The target was a response regulator, with this sequence: MRLLIVDDEPLARHELRYLLEGFEQVEQVLEADDGASTLAIVQDEAIDGVFLDIHLTAESGLDVAKKINQLDQPPMIIFATAYDEYALKAFERNARDYIMKPFDQARVKQAVMKLHKALEQQTVSDSASEPATLQQKPTELPLESAAIPIYSDDRFQLVKPRDIMAIEVQQGSIILYLTNKVLTTQGTLKEWEEKLSNDPFLRVHRSYMIHIDHIKEIQPWFNNTYQVIMSDELKIPVSRTYLKTFKQVIGL

The starting nanobody, numbered sequentially along its chain, was: QVQLVEYGGGSVQAGGYLRLSCVASGSSISGYIMGWYRQAPGKERELVASIRVGGRTNYADSVKGRFTISRDNAKNTVYLQMNSLKPEDTAVYYCAATRGLMGMFEYWGQGTQVTVSS

Predicted starting complex, target first:
Amino acid sequence: MRLLIVDDEPLARHELRYLLEGFEQVEQVLEADDGASTLAIVQDEAIDGVFLDIHLTAESGLDVAKKINQLDQPPMIIFATAYDEYALKAFERNARDYIMKPFDQARVKQAVMKLHKALEQQTVSDSASEPATLQQKPTELPLESAAIPIYSDDRFQLVKPRDIMAIEVQQGSIILYLTNKVLTTQGTLKEWEEKLSNDPFLRVHRSYMIHIDHIKEIQPWFNNTYQVIMSDELKIPVSRTYLKTFKQVIGL
Amino acid sequence: QVQLVEYGGGSVQAGGYLRLSCVASGSSISGYIMGWYRQAPGKERELVASIRVGGRTNYADSVKGRFTISRDNAKNTVYLQMNSLKPEDTAVYYCAATRGLMGMFEYWGQGTQVTVSS
Repeated sequence: MRLLIVDDEPLARHELRYLLEGFEQVEQVLEADDGASTLAIVQDEAIDGVFLDIHLTAESGLDVAKKINQLDQPPMIIFATAYDEYALKAFERNARDYIMKPFDQARVKQAVMKLHKALEQQTVSDSASEPATLQQKPTELPLESAAIPIYSDDRFQLVKPRDIMAIEVQQGSIILYLTNKVLTTQGTLKEWEEKLSNDPFLRVHRSYMIHIDHIKEIQPWFNNTYQVIMSDELKIPVSRTYLKTFKQVIGL
Repeated sequence: QVQLVEYGGGSVQAGGYLRLSCVASGSSISGYIMGWYRQAPGKERELVASIRVGGRTNYADSVKGRFTISRDNAKNTVYLQMNSLKPEDTAVYYCAATRGLMGMFEYWGQGTQVTVSS
């Protein structure tokens, strides 16, 4: 795991770094002392988890966490706090855990193990094989991709991959743009990339995937990029990071 | 094509409240990013609030804690609840909509005047 410590107090960073480097699951520890450097490192480095102080000099760590969670693949966040009253607010910001200052080795260990377990679940493509009961019943439907049960609006809805035009991630929520409606559910874009690996989907942005067969039009866009127009006029930007792959797949 | 019509503008004393509504026709707003803009005389049009398809909201710093954007997709309507109004909030308020997920608004209402007197 690659971890980032965000704290404006050097002694606190040193103490936490020392504890974190004691775990074999921790590959690297990076440090930041403000929100701007935190966002830069998270965007430029492969950060799996962030230990984030709530009380930063220039801004609240809760506000930094809000910005981090706007990324399409945000790192997991563990808050560090001297005050118990922030524990509830930490969970409202989609945090995985919180730890109290001064740091206790046993509590830091629990937080590291929780992060590691969550990373293992993200890499397991068949975490959705909880339909392991489906392994007991080899029922063959048409050879097209099977419908996916989506919990939305207090019920399950069955969604066929061919009916999904695009997928957006928004602060830990997934928005499915279907041909005639929009559904919101929980999850990550990485989970959906794995679910749809046998279907003609393409990642075009840190926040968006598109179904290639639903592309109506591709237009030149700002900064020598493209905008994709879907069959229902939904407009999705192709970011620079994905531009080379997009051109190769589309044949541009 | 979506068409937008704003309602609920008017004159109010400082500290008062207004609720703007934006009624859409021609298309369902459920797949649109919706926003409220305002333009005071001699100033550039500025974003006041926006609401994405998934419900995430964004507010200008000048209105945070006082204004609330909401949407009712069943009524094809977007609301702006404006509380604790200040003379600085005096402007023409515009409803806007887009299918562009980068939030570049394509469709605009005619605007409604809000006047806040001290």

All structures and binding effects here are model predictions, so experiments might show something different.

Once Gly100Asn and Leu101Tyr were made in CDR3, the predicted interaction with the target was undermined. Leu101 had packed against target Tyr177, Tyr208 and Leu234, with backbone hydrogen bonds to Tyr208 and Lys235, while Gly100 only grazed Lys235. This candidate could not be placed reliably. A tyrosine ring may have been too bulky for the leucine's site, but the two changes could not be separated, and neither was kept.

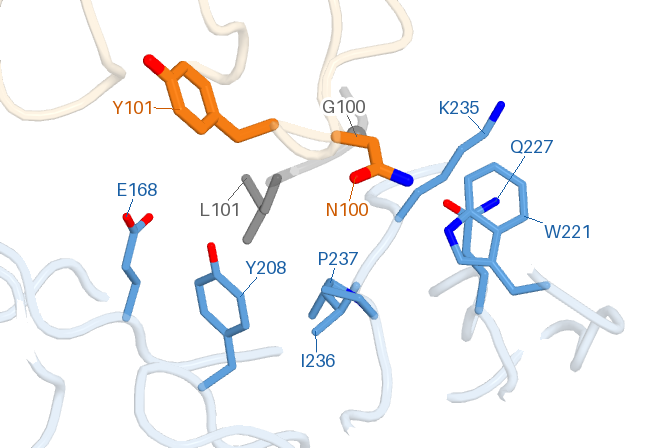
Leu101Tyr and Gly100Asn near target Tyr208, Gln227 and Lys235, with old side chains in gray, new ones in orange and target residues in blue. The close-ups each come from a single predicted structure, whose polar contacts are dashed; a bond that most other predictions lack is treated as absent in the text.

The pair Gly54Thr and Arg56Ser, in CDR2, was predicted to bind more loosely than the parent sequence. Gly54 had sat lightly against target Gln170, Ile175 and Thr184. Arg56 had packed on Gln170 and Gln171 and made a backbone hydrogen bond to Gln170. No dependable pose emerged, perhaps because serine lacked arginine's reach or because threonine crowded its neighbours. Both changes were dropped.

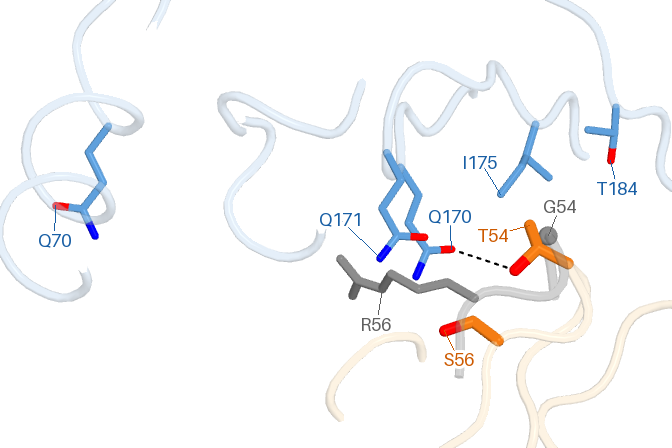
Arg56Ser and Gly54Thr beside target Gln170, Gln171, Ile175 and Thr184.

When introduced into CDR1, Ser30Ile had essentially no effect on predicted binding. Isoleucine packed against target Val182, which serine had only brushed, as one would expect of a larger hydrophobic side chain. However, binder Arg52 lost its packing on target Gln170, and the two effects may have cancelled. The parent sequence kept its serine.

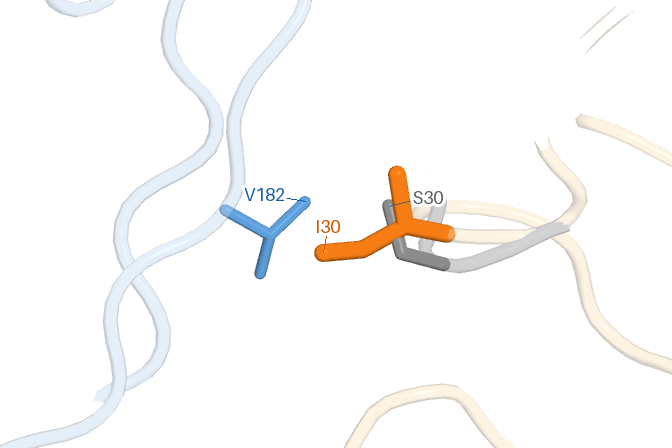
Ser30Ile next to target Val182.

Applied to the parent sequence, Arg99Gln and Gly100Arg disfavored binding in the model. In CDR3, Arg99 had formed a salt bridge with target Asp232, packed on Leu234 and paired backbone to backbone with Lys235. The new arrangement was too uncertain to read contacts from. Neutral glutamine could not supply that salt bridge, and an arginine at 100 would put positive charge near target Lys235, so either might have hurt. The candidate was discarded.

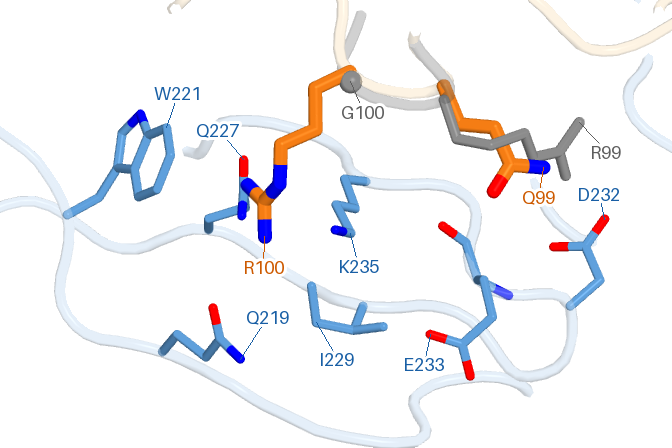
Arg99Gln and Gly100Arg with target Gln227, Asp232 and Lys235.

The complex with the binder bearing Arg56Lys and Arg99Leu was predicted to be looser than the parent's. Lysine kept the charge at 56 but lacked the flat guanidinium group that may have suited target Gln170 and Gln171. Leucine at 99 could in principle pack on target Leu234, but offered no charge for Asp232. These remained guesses, since the model found no convincing placement, and both arginines stayed.

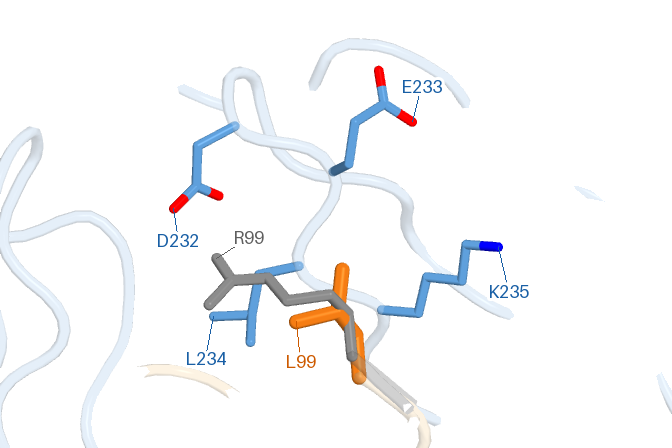
Arg99Leu near target Asp232, Leu234 and Lys235.

With Arg52Lys and Arg56Asn made in CDR2, the computed interaction was weakened. Arg52 had combined a salt bridge to target Glu168, a hydrogen bond to Tyr208 and packing on Gln170. Lysine's single amino group would probably struggle to serve several partners at once, and asparagine was much shorter than the arginine at 56. The pose was unresolved, leaving the responsibility unclear, and the parent sequence was unchanged.

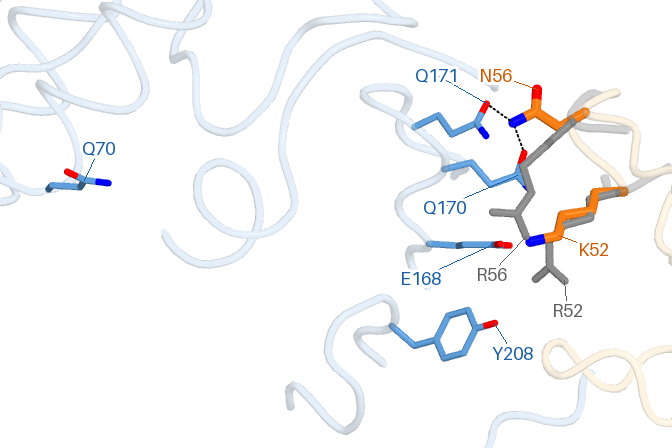
Arg56Asn and Arg52Lys facing target Glu168, Gln170, Gln171 and Tyr208.

The single CDR3 change Met102Gly came out as probably tighter than the parent sequence. Methionine had packed on target Pro237, whereas glycine made only glancing contact with Pro237, Gln43, Leu71 and Asp72. The gains appeared elsewhere: binder framework residue Tyr37 packed on target Gln70, binder Arg45 made a backbone hydrogen bond to that same glutamine, and binder Ser50 packed on target Asp72. Removing the side chain plausibly let this second patch of the target settle against the nanobody. This candidate became the parent sequence.

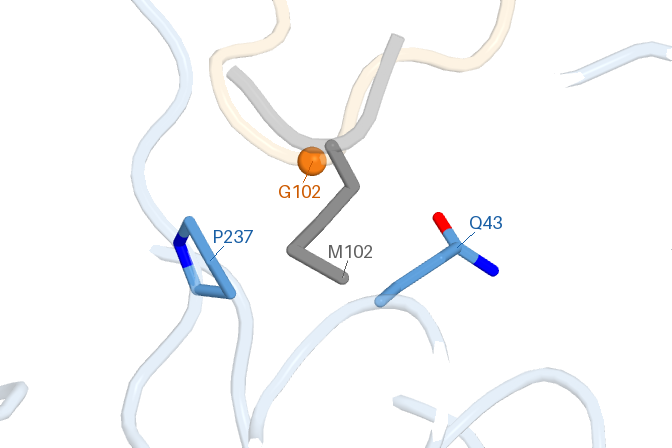
Met102Gly with target Gln43 and Pro237.

Introduced into this new parent, Gly54Val impaired predicted binding. Valine did pack on target Ile175 and Thr184, and binder Arg99 and Met104 picked up packing on target Glu233 and Phe222, respectively. But binder Arg45 lost its hydrogen bond to target Gln70, and binder Arg56 lost both a hydrogen bond and packing with target Gln73. The local gain seemed to come at the expense of the second patch, so Gly54 was retained.

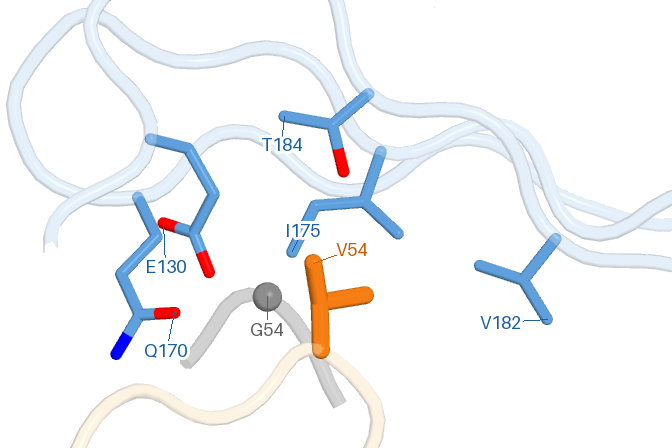
Gly54Val among target Gln170, Ile175, Val182 and Thr184.

Applied together, Ser30Glu in CDR1 and Met104Glu in CDR3 favored predicted binding. Glu30 packed on target Val182, presumably through the hydrocarbon part of its side chain. Glu104 packed on target Trp221, where methionine had only skimmed Gln43 and Leu71. The pose shifted, costing binder Ile33 its packing on target Asp72 and binder Tyr37 its contacts with target Gln70. The contacts did not clearly explain the net gain or single out either change, and both were carried forward.

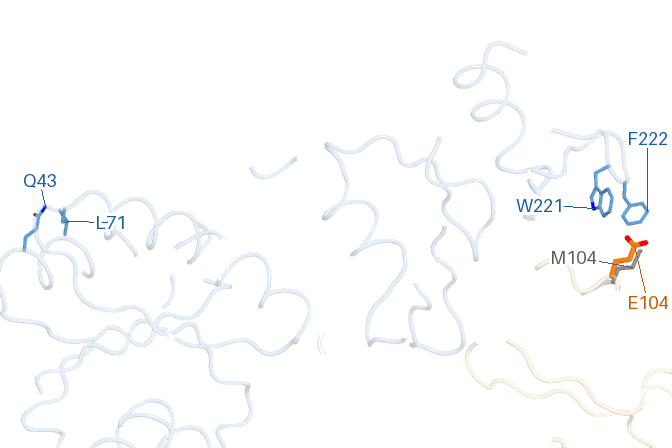
Met104Glu with target Gln43, Leu71, Trp221 and Phe222.

The complex formed with Arg56His and Gly102Phe was predicted to be far looser than with the parent sequence. Arg56 had again been resting on target Gln170 and Gln171, and Gly102 lay just within reach of target Tyr208 and Pro237. No trustworthy pose was obtained. Phenylalanine put bulk back where removing it had helped, which made it a reasonable suspect, though the shorter, mostly neutral histidine could also have contributed. Neither was adopted.

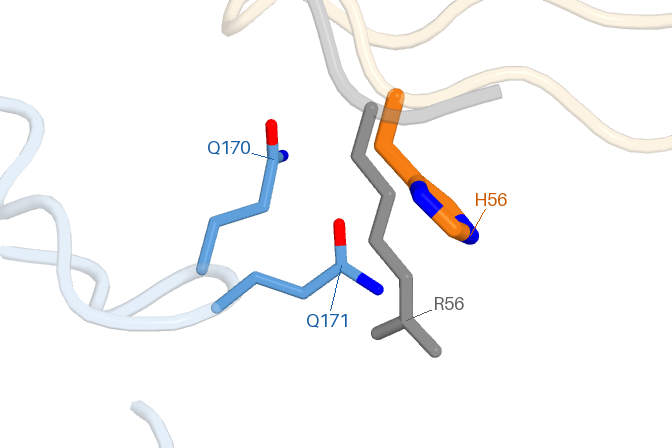
Arg56His beside target Gln170 and Gln171.

Once Gly100Asp and Glu104Met were made in CDR3, the modelled interaction was strengthened. Asp100 hydrogen-bonded to target Gln227 and packed on Lys235, which glycine had scarcely reached. Its negative charge may also have suited that lysine, although no salt bridge was seen. The restored Met104 gave up the packing on target Trp221 for faint contact with Gln43 and Leu71, and the pose shifted again. Aspartate offered the more obvious explanation, but it was not tested alone. This candidate became the parent sequence.

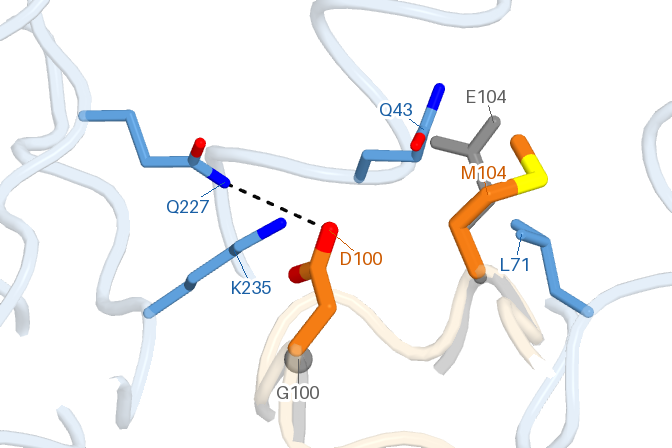
Glu104Met and Gly100Asp with target Gln43, Leu71, Gln227 and Lys235.

The combination of Arg99Phe and Leu101Met was predicted to be much looser than the parent sequence. It replaced both the arginine that paired with target Asp232 and the leucine that by now packed on target Ile236 as well as Tyr177, Tyr208 and Leu234. The model could not settle on a binding mode. Phenylalanine had no charge to offer, and flexible methionine may have filled the hydrophobic site less snugly than branched leucine. The pair was rejected.

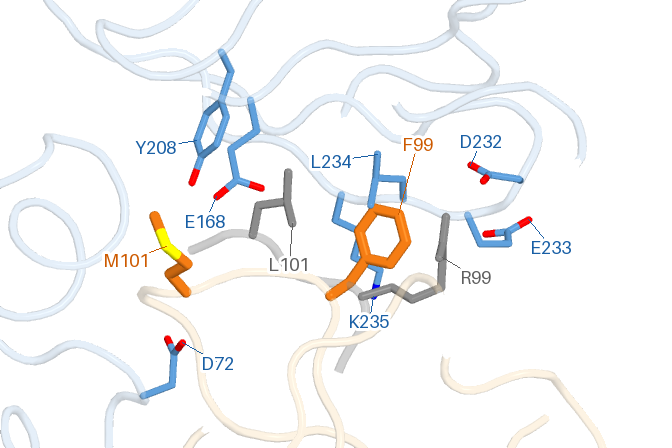
Leu101Met and Arg99Phe near target Tyr208, Asp232, Leu234 and Lys235.

When introduced into this binder, Gly54Val and Asp100Asn reduced predicted binding. Val54 packed on target Ile175. Asn100 kept the packing on target Lys235 but lost the hydrogen bond to Gln227, along with the negative charge. Elsewhere, binder Glu106 gained packing on target Lys235, while binder Arg52 lost its hydrogen bond to target Tyr208. Since valine had already been unfavorable alone, the decline could not be pinned on asparagine. The parent sequence stood.

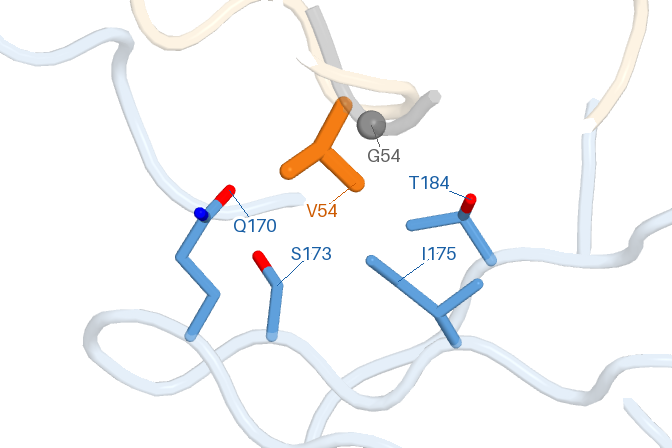
Gly54Val with target Gln170, Ser173, Ile175 and Thr184.

Applied on its own, Leu101Gln disfavored computed binding. Glutamine preserved the backbone pairing with target Lys235, packed on Tyr208, Leu234 and Lys235, and made a hydrogen bond to Tyr177. It lost leucine's packing on target Tyr177 and Ile236 and the backbone hydrogen bond to Tyr208. The new polar contact apparently did not repay the cost of putting an amide among aromatic and aliphatic side chains, so Leu101 stayed.

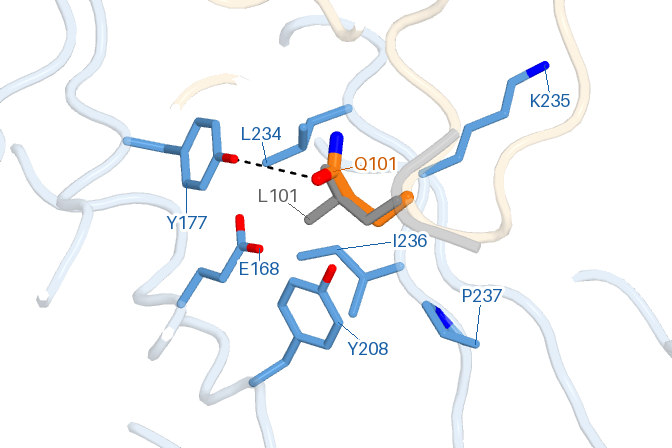
Leu101Gln among target Tyr177, Tyr208, Leu234, Lys235 and Ile236.

The complex with Gly54Arg and Asn58Val in CDR2 was likely looser than the parent's, according to the model. Arg54 hydrogen-bonded to target Ser173 and packed on Ser173 and Thr184. Asn58 had hydrogen-bonded to the backbone of target Asp72, something valine's side chain could not do, and Val58 made no consistent contact. That loss, the added bulk at 54 or both may have outweighed the new contacts. The candidate was set aside.

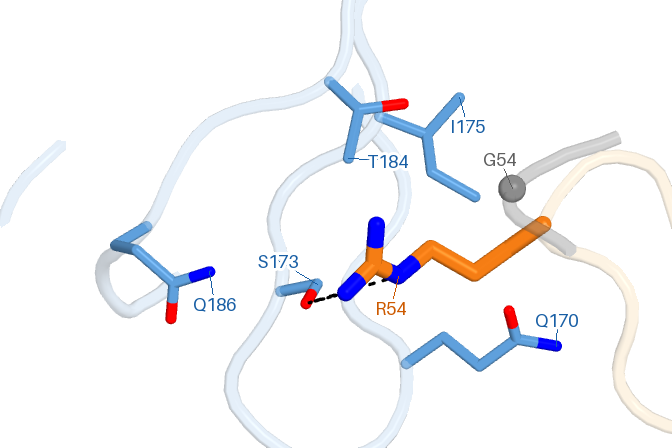
Gly54Arg near target Ser173, Ile175 and Thr184.

After Asp100Pro and Leu101Met were made, the predicted interaction was severely undermined. Proline removed the carboxylate that had reached target Gln227, and its ring would restrict the backbone between binder residues 99 and 101, both of which had hydrogen-bonded to the main chain of target Lys235. Methionine again displaced the well-packed leucine. With no credible pose to inspect, neither explanation could be confirmed, and neither change was kept.

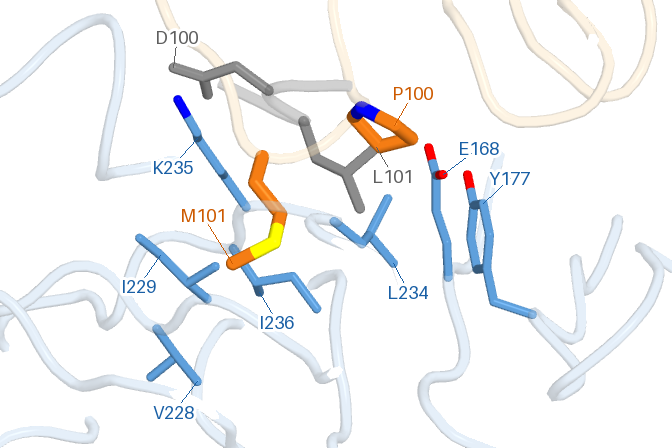
Leu101Met and Asp100Pro with target Tyr177, Leu234, Lys235 and Ile236.

The best design overall carried Ser30Glu, Gly100Asp and Met102Gly, with position 104 back at its original methionine. Its predicted binding was far better than that of the starting nanobody, although the modelled interface was only moderately confident.

Its sequence was: QVQLVEYGGGSVQAGGYLRLSCVASGSSIEGYIMGWYRQAPGKERELVASIRVGGRTNYADSVKGRFTISRDNAKNTVYLQMNSLKPEDTAVYYCAATRDLGGMFEYWGQGTQVTVSS

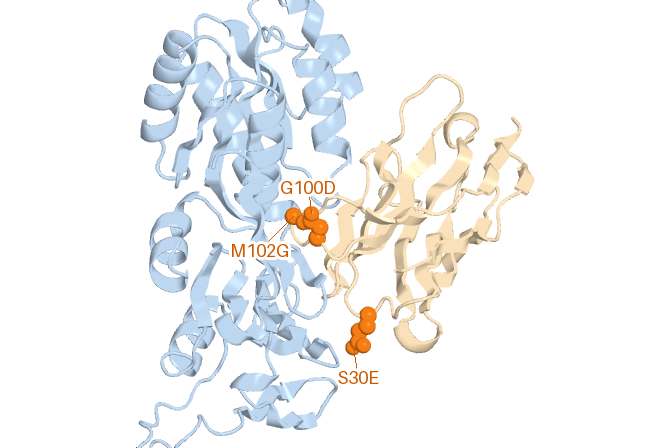
The final complex, with the target in pale blue, the binder in pale orange and the side chains that differ from the start as orange spheres.

The predictions favored a CDR3 that paired its backbone with the target strand at Lys235. That meant a positive Arg99 for target Asp232, an acidic Asp100 reaching target Gln227, and a hydrophobic Leu101 against target Tyr177, Tyr208, Leu234 and Ile236, with binder Glu106 adding a salt bridge to Lys235. In CDR2 they favored long, basic side chains: Arg52 for target Asp72, Glu168 and Tyr208, and Arg56 for target Gln73 and Gln171. The three arginines were only ever replaced in paired changes, so their individual importance remained an inference.

Around that core, binder Val53 packed on target Tyr177 and Val182, and binder Glu30 packed on Val182 and hydrogen-bonded to its backbone. The second patch, target Gln70 to Gln73, was held by hydrogen bonds from binder residues including Tyr37, Arg45, Ser50 and Asn58, with packing from Ile33, Leu47 and Phe105.

The predictions argued against a polar side chain at binder position 101, against losing those arginines, and against replacing the glycines at 54 and 102 with anything bulky. At those two positions, leaving room appeared to be worth more than adding local contacts.